A nanobody against a heme oxygenase-like protein

A glutamate sits among the hydrophobic side chains on the helical surface of a heme oxygenase-like protein from Mucilaginibacter. In the starting model, a nanobody laid its third binding loop, CDR3, across that residue. Every effect described here reflects how a predicted interface was rated, so structures and outcomes alike were computed rather than measured.

Target sequence: MLAEQLKHDTLESHQALEKILITKIRAIRSTNDYINLLQLFYTYFGGLEKQMSTMLVSDILPDYHDRRKAASLAEDITALGATPAELAATGSLPVLGSVPAALGALYVIEGSTLGGQVISRMIAGQLTLPEQLGLSFFTGYGAETQPMWQKFKNSINGLALTPEEALAMIDAARETFVKFKKWMDSHG

Starting nanobody: EVQLVESGGGLVQAGDSLRLSCTASGRTSSIGAMAWFRQAPGKEREFVSVIRFLLGGTDYADSVRGRFSISADSAKNTVYLQMNSLKPEDTAVYYCAVSGYFLAGPLYEPEEYAHWGQGTQVTVSS

Folding the sequences together gives this model.
Amino acid sequence: MLAEQLKHDTLESHQALEKILITKIRAIRSTNDYINLLQLFYTYFGGLEKQMSTMLVSDILPDYHDRRKAASLAEDITALGATPAELAATGSLPVLGSVPAALGALYVIEGSTLGGQVISRMIAGQLTLPEQLGLSFFTGYGAETQPMWQKFKNSINGLALTPEEALAMIDAARETFVKFKKWMDSHG
Amino acid sequence: EVQLVESGGGLVQAGDSLRLSCTASGRTSSIGAMAWFRQAPGKEREFVSVIRFLLGGTDYADSVRGRFSISADSAKNTVYLQMNSLKPEDTAVYYCAVSGYFLAGPLYEPEEYAHWGQGTQVTVSS
């Protein structure tokens, strides 16, 4: 199962990112601190989406347009009174040279919806935000989070990839985690 | 890889207490959360309780909240399930499971867990 292989082969890099995220989230004491976290996600995920926008991801993933986009991060930042920062430069991002590689990055982006409910609860408990302002990205699909994640995994497992294509997907997913950690370390 | 060994099951009377243990061995640094599930005859495996290691915190199924308590001894890579005020409907095979993720939520579904123990039988007679 390709989704299980993705999970297995990215576990270490995923855990390394999670440790940095937990530390940063626990350090949030103000709305400005939270805006800084949103900017890290926006600039990185937005940069990945920009690469994907020139590719035919929807040919392989028909529900791609239903998937959460970085625009909700921009909306959250704006709602909190700030301006979305410039997207990460291509040198700071994994290079998504094929649709399988793009799906590897999307595995990371979609997988983050599972952690987002935990993150949104932590932020709401640490800050007093008016009427859940600025939490739409991390709230994600809400009650539909598990169904949407399972649907994504089923789509991945249904692909007929060559060994080289499967490796490209896994390598892109791993590099996405590694470079996101590096992005957070250098800009936080 | 991670191996899980449950212990502490047995036959008890309604109202009794029982304490289950689950000890992890192998690549234990890859454990982000540990949970208990149970499976009664003819039923699907259901969530009982979870403890998260780095993030912290515990959670329980509604059917056991207030009666069961999960705890951990990280030095021994062991998780305990203290089961008080046991009822006949608590009769099941109890399974320990691990997730590698520190920040995934809510961890109520069996599909979110990578490794499972063999299970330990708990039987509560009236």

Numbering runs sequentially along each chain, without an antibody scheme. The glutamate was the target's Glu18, which hydrogen-bonded to the backbone of the binder's Phe102 and Leu103. Each mutant was made from the running best and compared with it. Edited residues always belong to the binder, and the partners they touch belong to the target.

The first mutant changed Gly56 to Ala in CDR2 and Gly100 to Pro in CDR3. Gly56 had grazed Arg26, and the backbone of Gly100 had bonded to Gln15. The calculation was about indifferent, so the starting design stayed. Pro100 kept that bond and leaned on Leu11, while Ala56 found no steady partner. CDR2 lost contacts with Lys19 and Arg26, perhaps offsetting any gain.

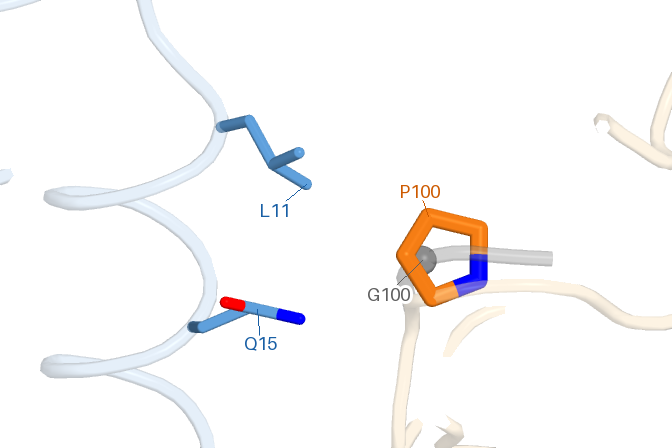
Gly100 to Pro beside the target's Leu11 and Gln15, with the old residue in gray, the new one in orange and target residues in blue. Here and below, any dashes link polar atoms that lie close in one sampled model; only those that persist from model to model count as bonds in the text.

Next came Leu55 to Arg, Leu103 to Val, Glu112 to Gln and Tyr113 to His. Leu55 had rested on Ile22 and Met122, with a backbone bond to Arg26, and Leu103 had nestled among Glu18, Leu21, Ile22, Val118 and Ile119. The other two had brushed Lys7. This mutant was strongly disfavored, and no reliable pose emerged. Charging one leucine and shortening the other may have spoiled the hydrophobic fit, though no edit was isolated.

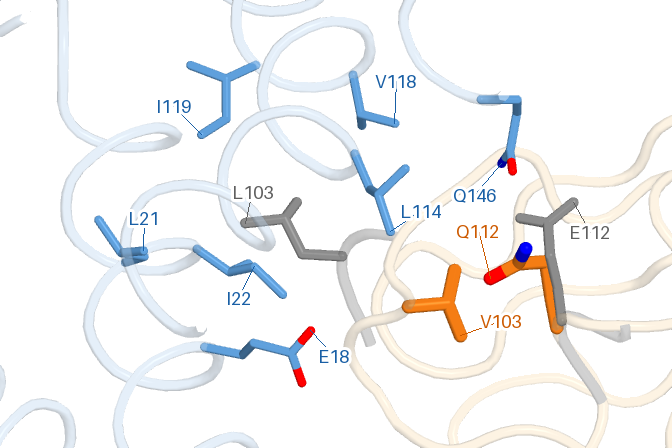
Leu103 to Val and Glu112 to Gln, laid onto the earlier pose, with the target's Glu18, Ile22, Val118 and Gln146.

Another mutant paired Leu103 to Tyr, in that same hydrophobic patch, with Ala114 to Val, where the alanine had just reached Lys7. The calculation disfavored it. The nanobody shifted, leaving Tyr103 against Val118 alone and Val114 against Leu11. A salt bridge to Glu12 appeared, but hydrogen bonds to Gln15 and Arg26 were lost. The aromatic ring may have been too bulky for the leucine's place.

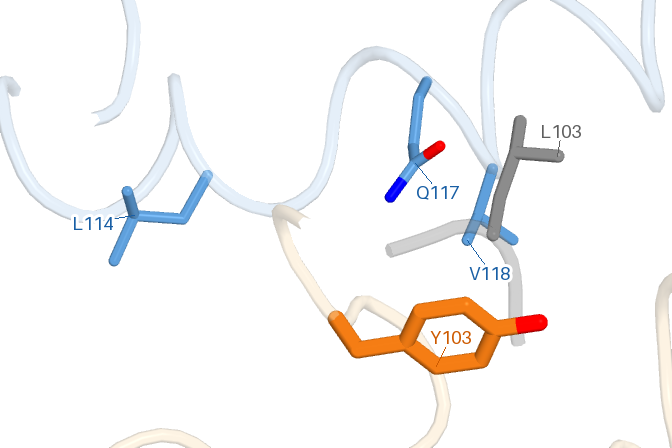
Leu103 to Tyr, with the old binder laid onto the new pose, near the target's Leu114, Gln117 and Val118.

Pro106 to Leu altered a CDR3 residue that had only skimmed Gln146. It was favored by the calculation and became the running best. The leucine made just light contact with Leu114, so the contacts explain little. Removing proline's ring may have let the loop settle differently.

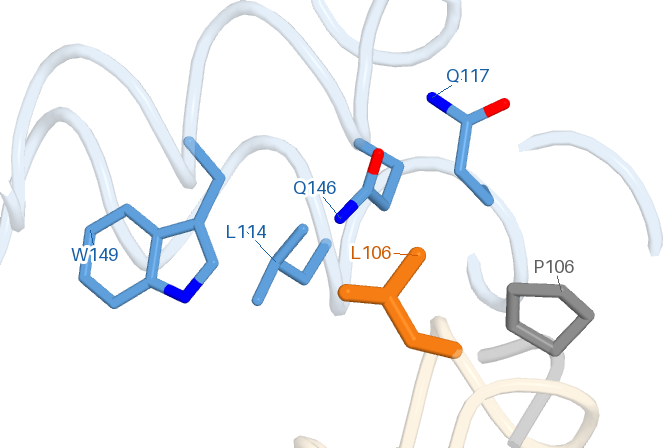
Pro106 to Leu near the target's Leu114, Gln117, Gln146 and Trp149.

On that background came Leu55 to Ile, Tyr101 to Ser, Ala104 to Asn and Gly105 to Ser. Leu55 still lay on Ile22 and Met122, and Tyr101 spanned Lys7, Leu11, His14 and Glu18. Ala104 had no steady partner, and Gly105 now only grazed Leu114 and Val118. The calculation favored the set, and all four edits were carried forward.

Ile55 preserved the leucine's packing, while Ser101 traded broad aromatic contact for a hydrogen bond to Glu18. Asn104 lay against Leu114, and Ser105 bonded to that residue's backbone through both its own backbone and its side chain. The binder's Leu106 now reached Thr145 and Trp149. Small polar side chains plausibly secured the loop, but the credit belongs to the group.

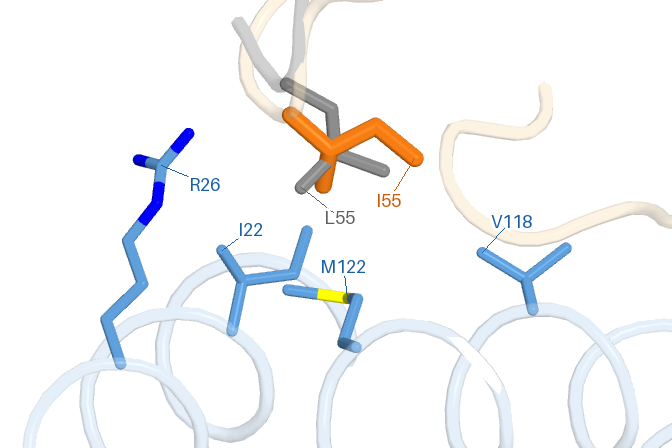
Leu55 to Ile among the target's Ile22, Arg26, Val118 and Met122.

Leu106 to Lys replaced a side chain now seated against Leu114, Thr145, Gln146 and Trp149. It was heavily disfavored. Lysine retained only Thr145, and the binder's Glu109 and Glu112 lost their holds on Gln146, Trp149 and Lys153. A positive charge probably suited this partly hydrophobic surface poorly, unsettling the rest of the loop.

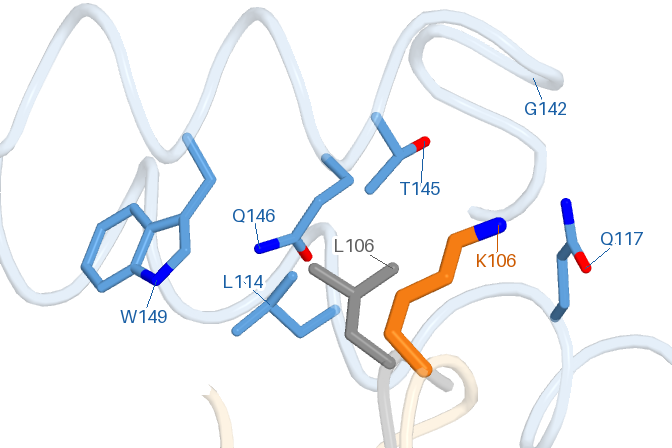
Leu106 to Lys near the target's Leu114, Thr145, Gln146 and Trp149.

In CDR1, Gly32 to Asn added a side chain where the glycine had lightly touched Gln15. The calculation disfavored this by a wide margin. Asn32 touched Gln15 just as lightly, and a few backbone bonds rearranged in CDR3, which hardly accounts for the drop. There may have been little room for a side chain that large.

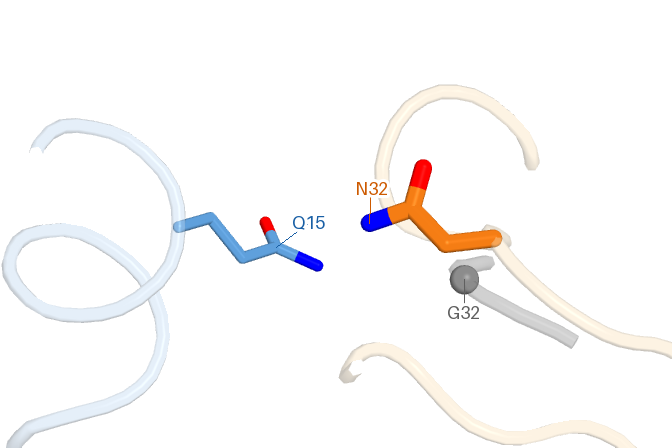
Gly32 to Asn beside the target's Gln15.

The following mutant combined Arg52 to Gln, Gly100 to Lys, Ser105 to Tyr and Glu111 to Leu. Arg52 had lacked a steady partner, while the other three had hydrogen-bonded to Gln15, Leu114 and Lys7, respectively. It was strongly disfavored. All those bonds vanished, Tyr105 lay against Gln117 instead, and Gln52 merely brushed Val118. The binder's Asn104 and Leu106 also lost packing, suggesting that the larger side chains had displaced CDR3.

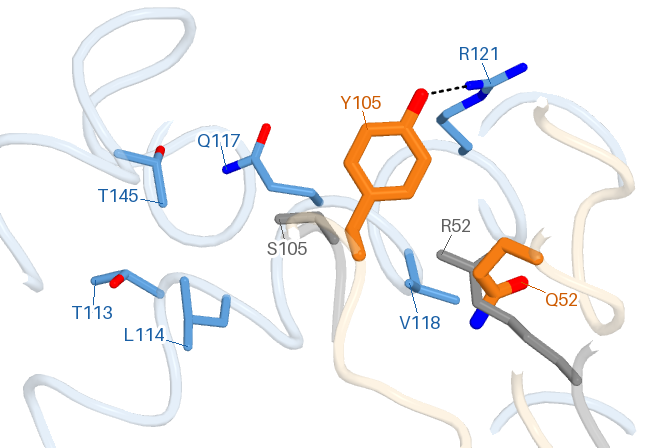
Ser105 to Tyr and Arg52 to Gln near the target's Leu114, Gln117, Val118 and Arg121.

Leu54 to Arg changed a CDR2 residue that had rested on Lys19 and Ile22 and bonded through its backbone to Arg26. The calculation disfavored the swap. Arginine kept those contacts but brought its positive charge close to Lys19, making repulsion the likely cause.

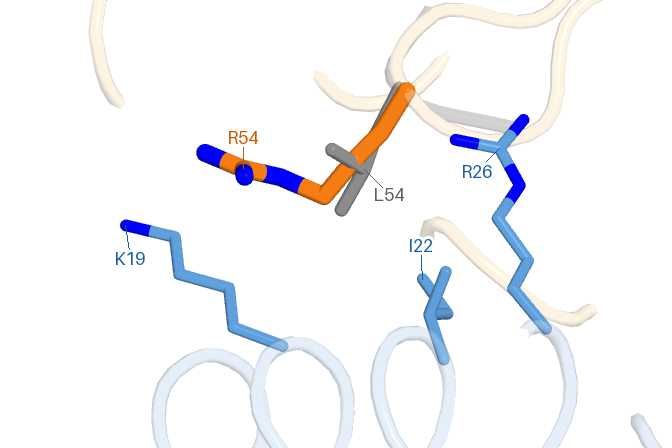
Leu54 to Arg beside the target's Lys19, Ile22 and Arg26.

Within CDR3, one mutant carried Leu103 to Val, Asn104 to Tyr, Leu106 to Met and Glu112 to Asn. Leu103 had occupied the patch beside Glu18, Asn104 and Leu106 had both met Leu114, and Glu112 had engaged Trp149 and Lys153. The result was strongly disfavored, with no dependable placement on the target. Valine at 103 had now appeared in two such mutants, which makes it a suspect, although several supports changed each time.

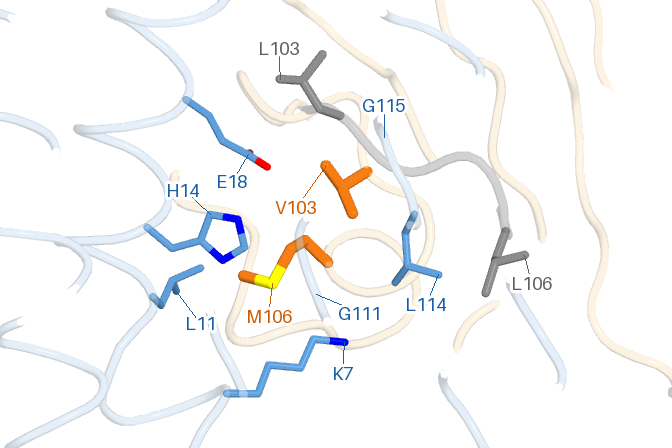
Leu103 to Val and Leu106 to Met, with the target's Leu11, His14, Glu18 and Leu114.

Gly57 to Ile was then tried with Phe102 to Tyr. Gly57, in CDR2, had made no steady contact, whereas Phe102 had covered Gln15, Glu18, Lys19 and Ile22. Favored by the calculation, the pair became the running best. Tyr102 kept the same partners, and Ile57 lightly touched Val118, Arg121 and Met122.

More changed nearby. The binder's Arg52 settled on Val118, the backbone of its Thr58 bonded to Arg121, and its Asp59 formed a salt bridge with that arginine. CDR3 gave up some contacts with Val118, Lys7 and Trp149. A better-seated CDR2 could explain the gain, though neither edit was tested alone.

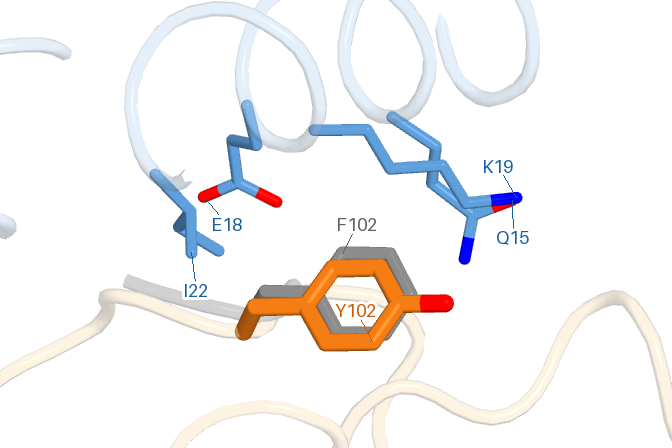
Phe102 to Tyr against the target's Gln15, Glu18, Lys19 and Ile22.

The next set was Asp59 to Gln, Ser101 to His, Tyr102 to Arg and Leu103 to Lys. Asp59 had paired with Arg121, and the other three had all hydrogen-bonded to Glu18. The calculation sharply disfavored it and could not place the binder with confidence. Positive charges might seem natural near a glutamate, but positions 102 and 103 had bonded through their backbones while their side chains packed on Ile22 and its neighbors. Losing that packing and the salt bridge probably outweighed any attraction.

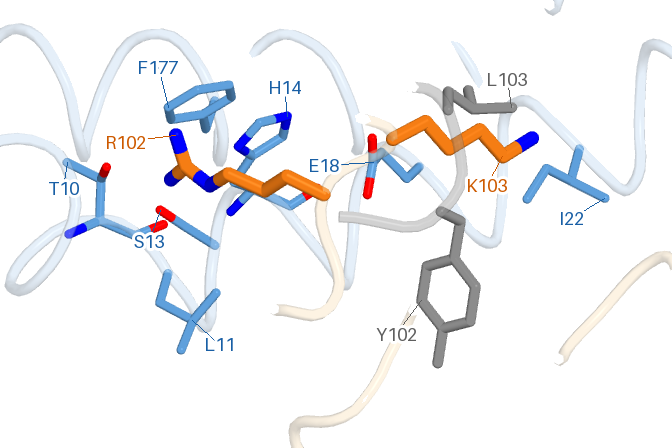
Leu103 to Lys and Tyr102 to Arg, laid onto the earlier pose, with the target's His14, Glu18 and Ile22.

In CDR2, Arg52 to Phe accompanied Ile55 to Glu. Arg52 had lain on Val118, close to the like charge of Arg121, and Ile55 had covered Ile22 and Met122. This too was strongly disfavored, leaving the pose uncertain. Any relief from repulsion may have been swamped by putting a carboxylate on a hydrophobic surface. Both mutants with a charge at 55 had fared badly, though neither tested it alone.

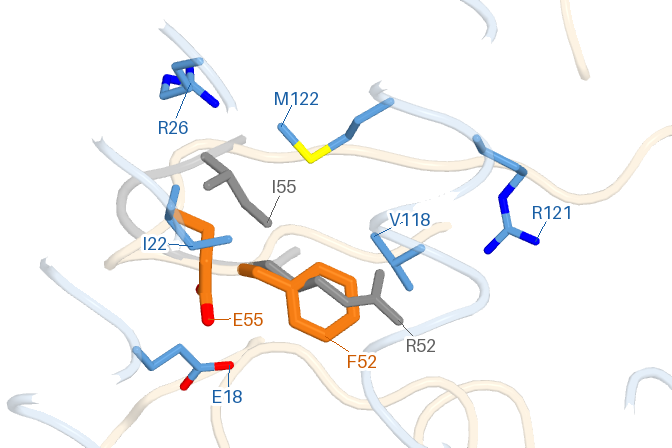
Ile55 to Glu and Arg52 to Phe, with the target's Ile22, Val118, Arg121 and Met122.

Another mutant brought together Ser29 to Asp, Gly32 to Ala, Thr58 to Ser and Leu103 to Ile. The first two residues had skimmed Gln15, Thr58 had bonded to Arg121, and Leu103 had held its place beside Glu18. It was neither favored nor disfavored to any clear degree, and the running best stood. Ile103 kept the leucine's contacts and added Gly115 and Val118, while the bonds from positions 58 and 101 dropped away. Isoleucine at 103 and a small alanine at 32 appeared tolerable in this combination.

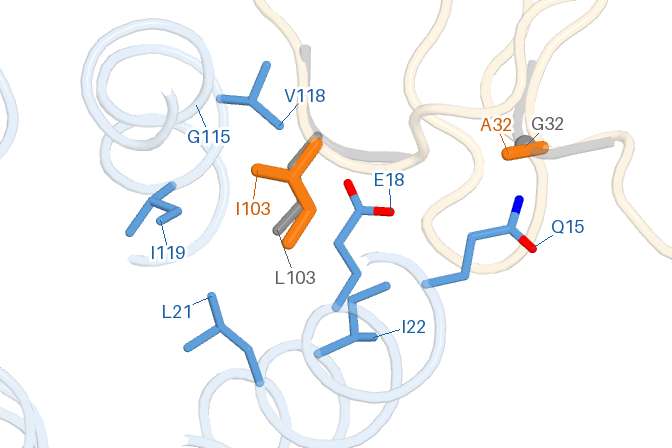
Leu103 to Ile and Gly32 to Ala, with the target's Gln15, Glu18, Leu21, Ile22 and Val118.

Ser101 to Ile replaced the hydroxyl that had bonded to Glu18. The calculation strongly disfavored this single edit, and no trustworthy pose remained. Tyrosine had fitted here earlier, so size alone is an unlikely explanation. A branched, wholly nonpolar side chain may have crowded the glutamate while offering it no hydrogen bond.

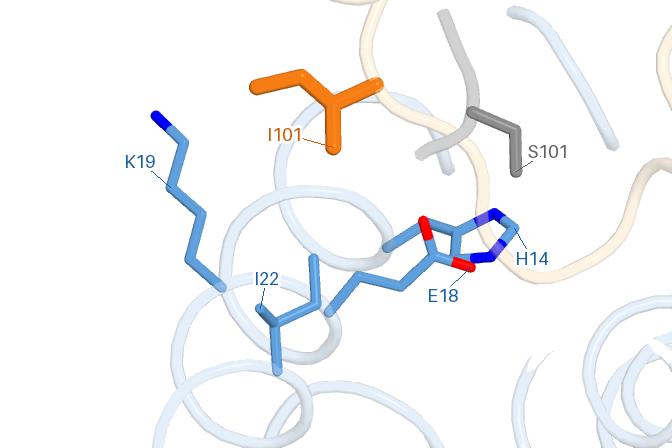
Ser101 to Ile near the target's His14, Glu18, Lys19 and Ile22.

Glu109 to Leu removed a charge from a CDR3 residue that had leaned on Gln146. The calculation saw little difference, and the edit was not kept. Leucine made the same contact, suggesting that the charge mattered little there.

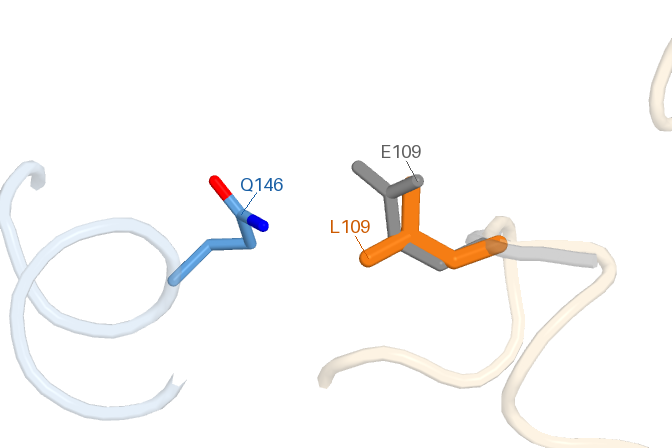
Glu109 to Leu beside the target's Gln146.

The best design overall was the one reached with Gly57 to Ile and Phe102 to Tyr. It also carried Leu55 to Ile, Tyr101 to Ser, Ala104 to Asn, Gly105 to Ser and Pro106 to Leu. The calculation favored it greatly over the start, and its predicted interface was confident.

Final nanobody: EVQLVESGGGLVQAGDSLRLSCTASGRTSSIGAMAWFRQAPGKEREFVSVIRFLIGITDYADSVRGRFSISADSAKNTVYLQMNSLKPEDTAVYYCAVSGSYLNSLLYEPEEYAHWGQGTQVTVSS

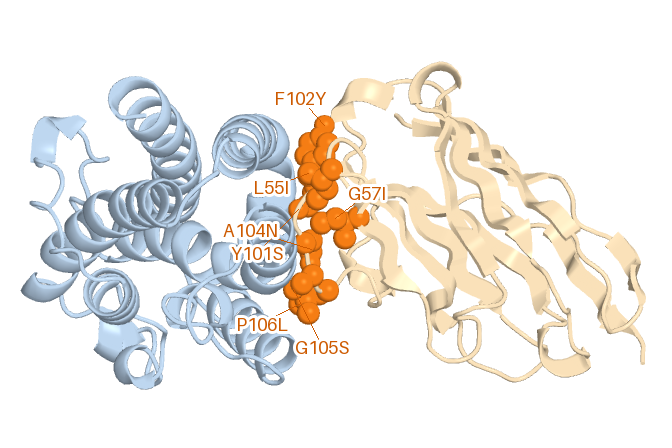
The final complex, with the target in pale blue, the binder in pale orange and side chains that differ from the start as orange spheres.

For this target, the predictions favor a CDR3 wrapped around Glu18, with a serine hydroxyl at binder position 101 and backbone bonds from 102 and 103. They favor an aromatic ring at 102, and leucine or isoleucine at 103 against the target's Leu21, Ile22 and Ile119. Around the target's Leu114, they favor leucine at 106 and, as part of a group, small polar residues at 104 and 105. In CDR2, the favored arrangement has aliphatic side chains at 54, 55 and 57, with aspartate at 59 facing the target's Arg121.

The clearest things to avoid, each disfavored alone, are asparagine at 32, arginine at 54, isoleucine at 101 and lysine at 106. Charges at 55, 102 or 103, and valine or tyrosine at 103, were disfavored only in combinations, so those warnings are less certain.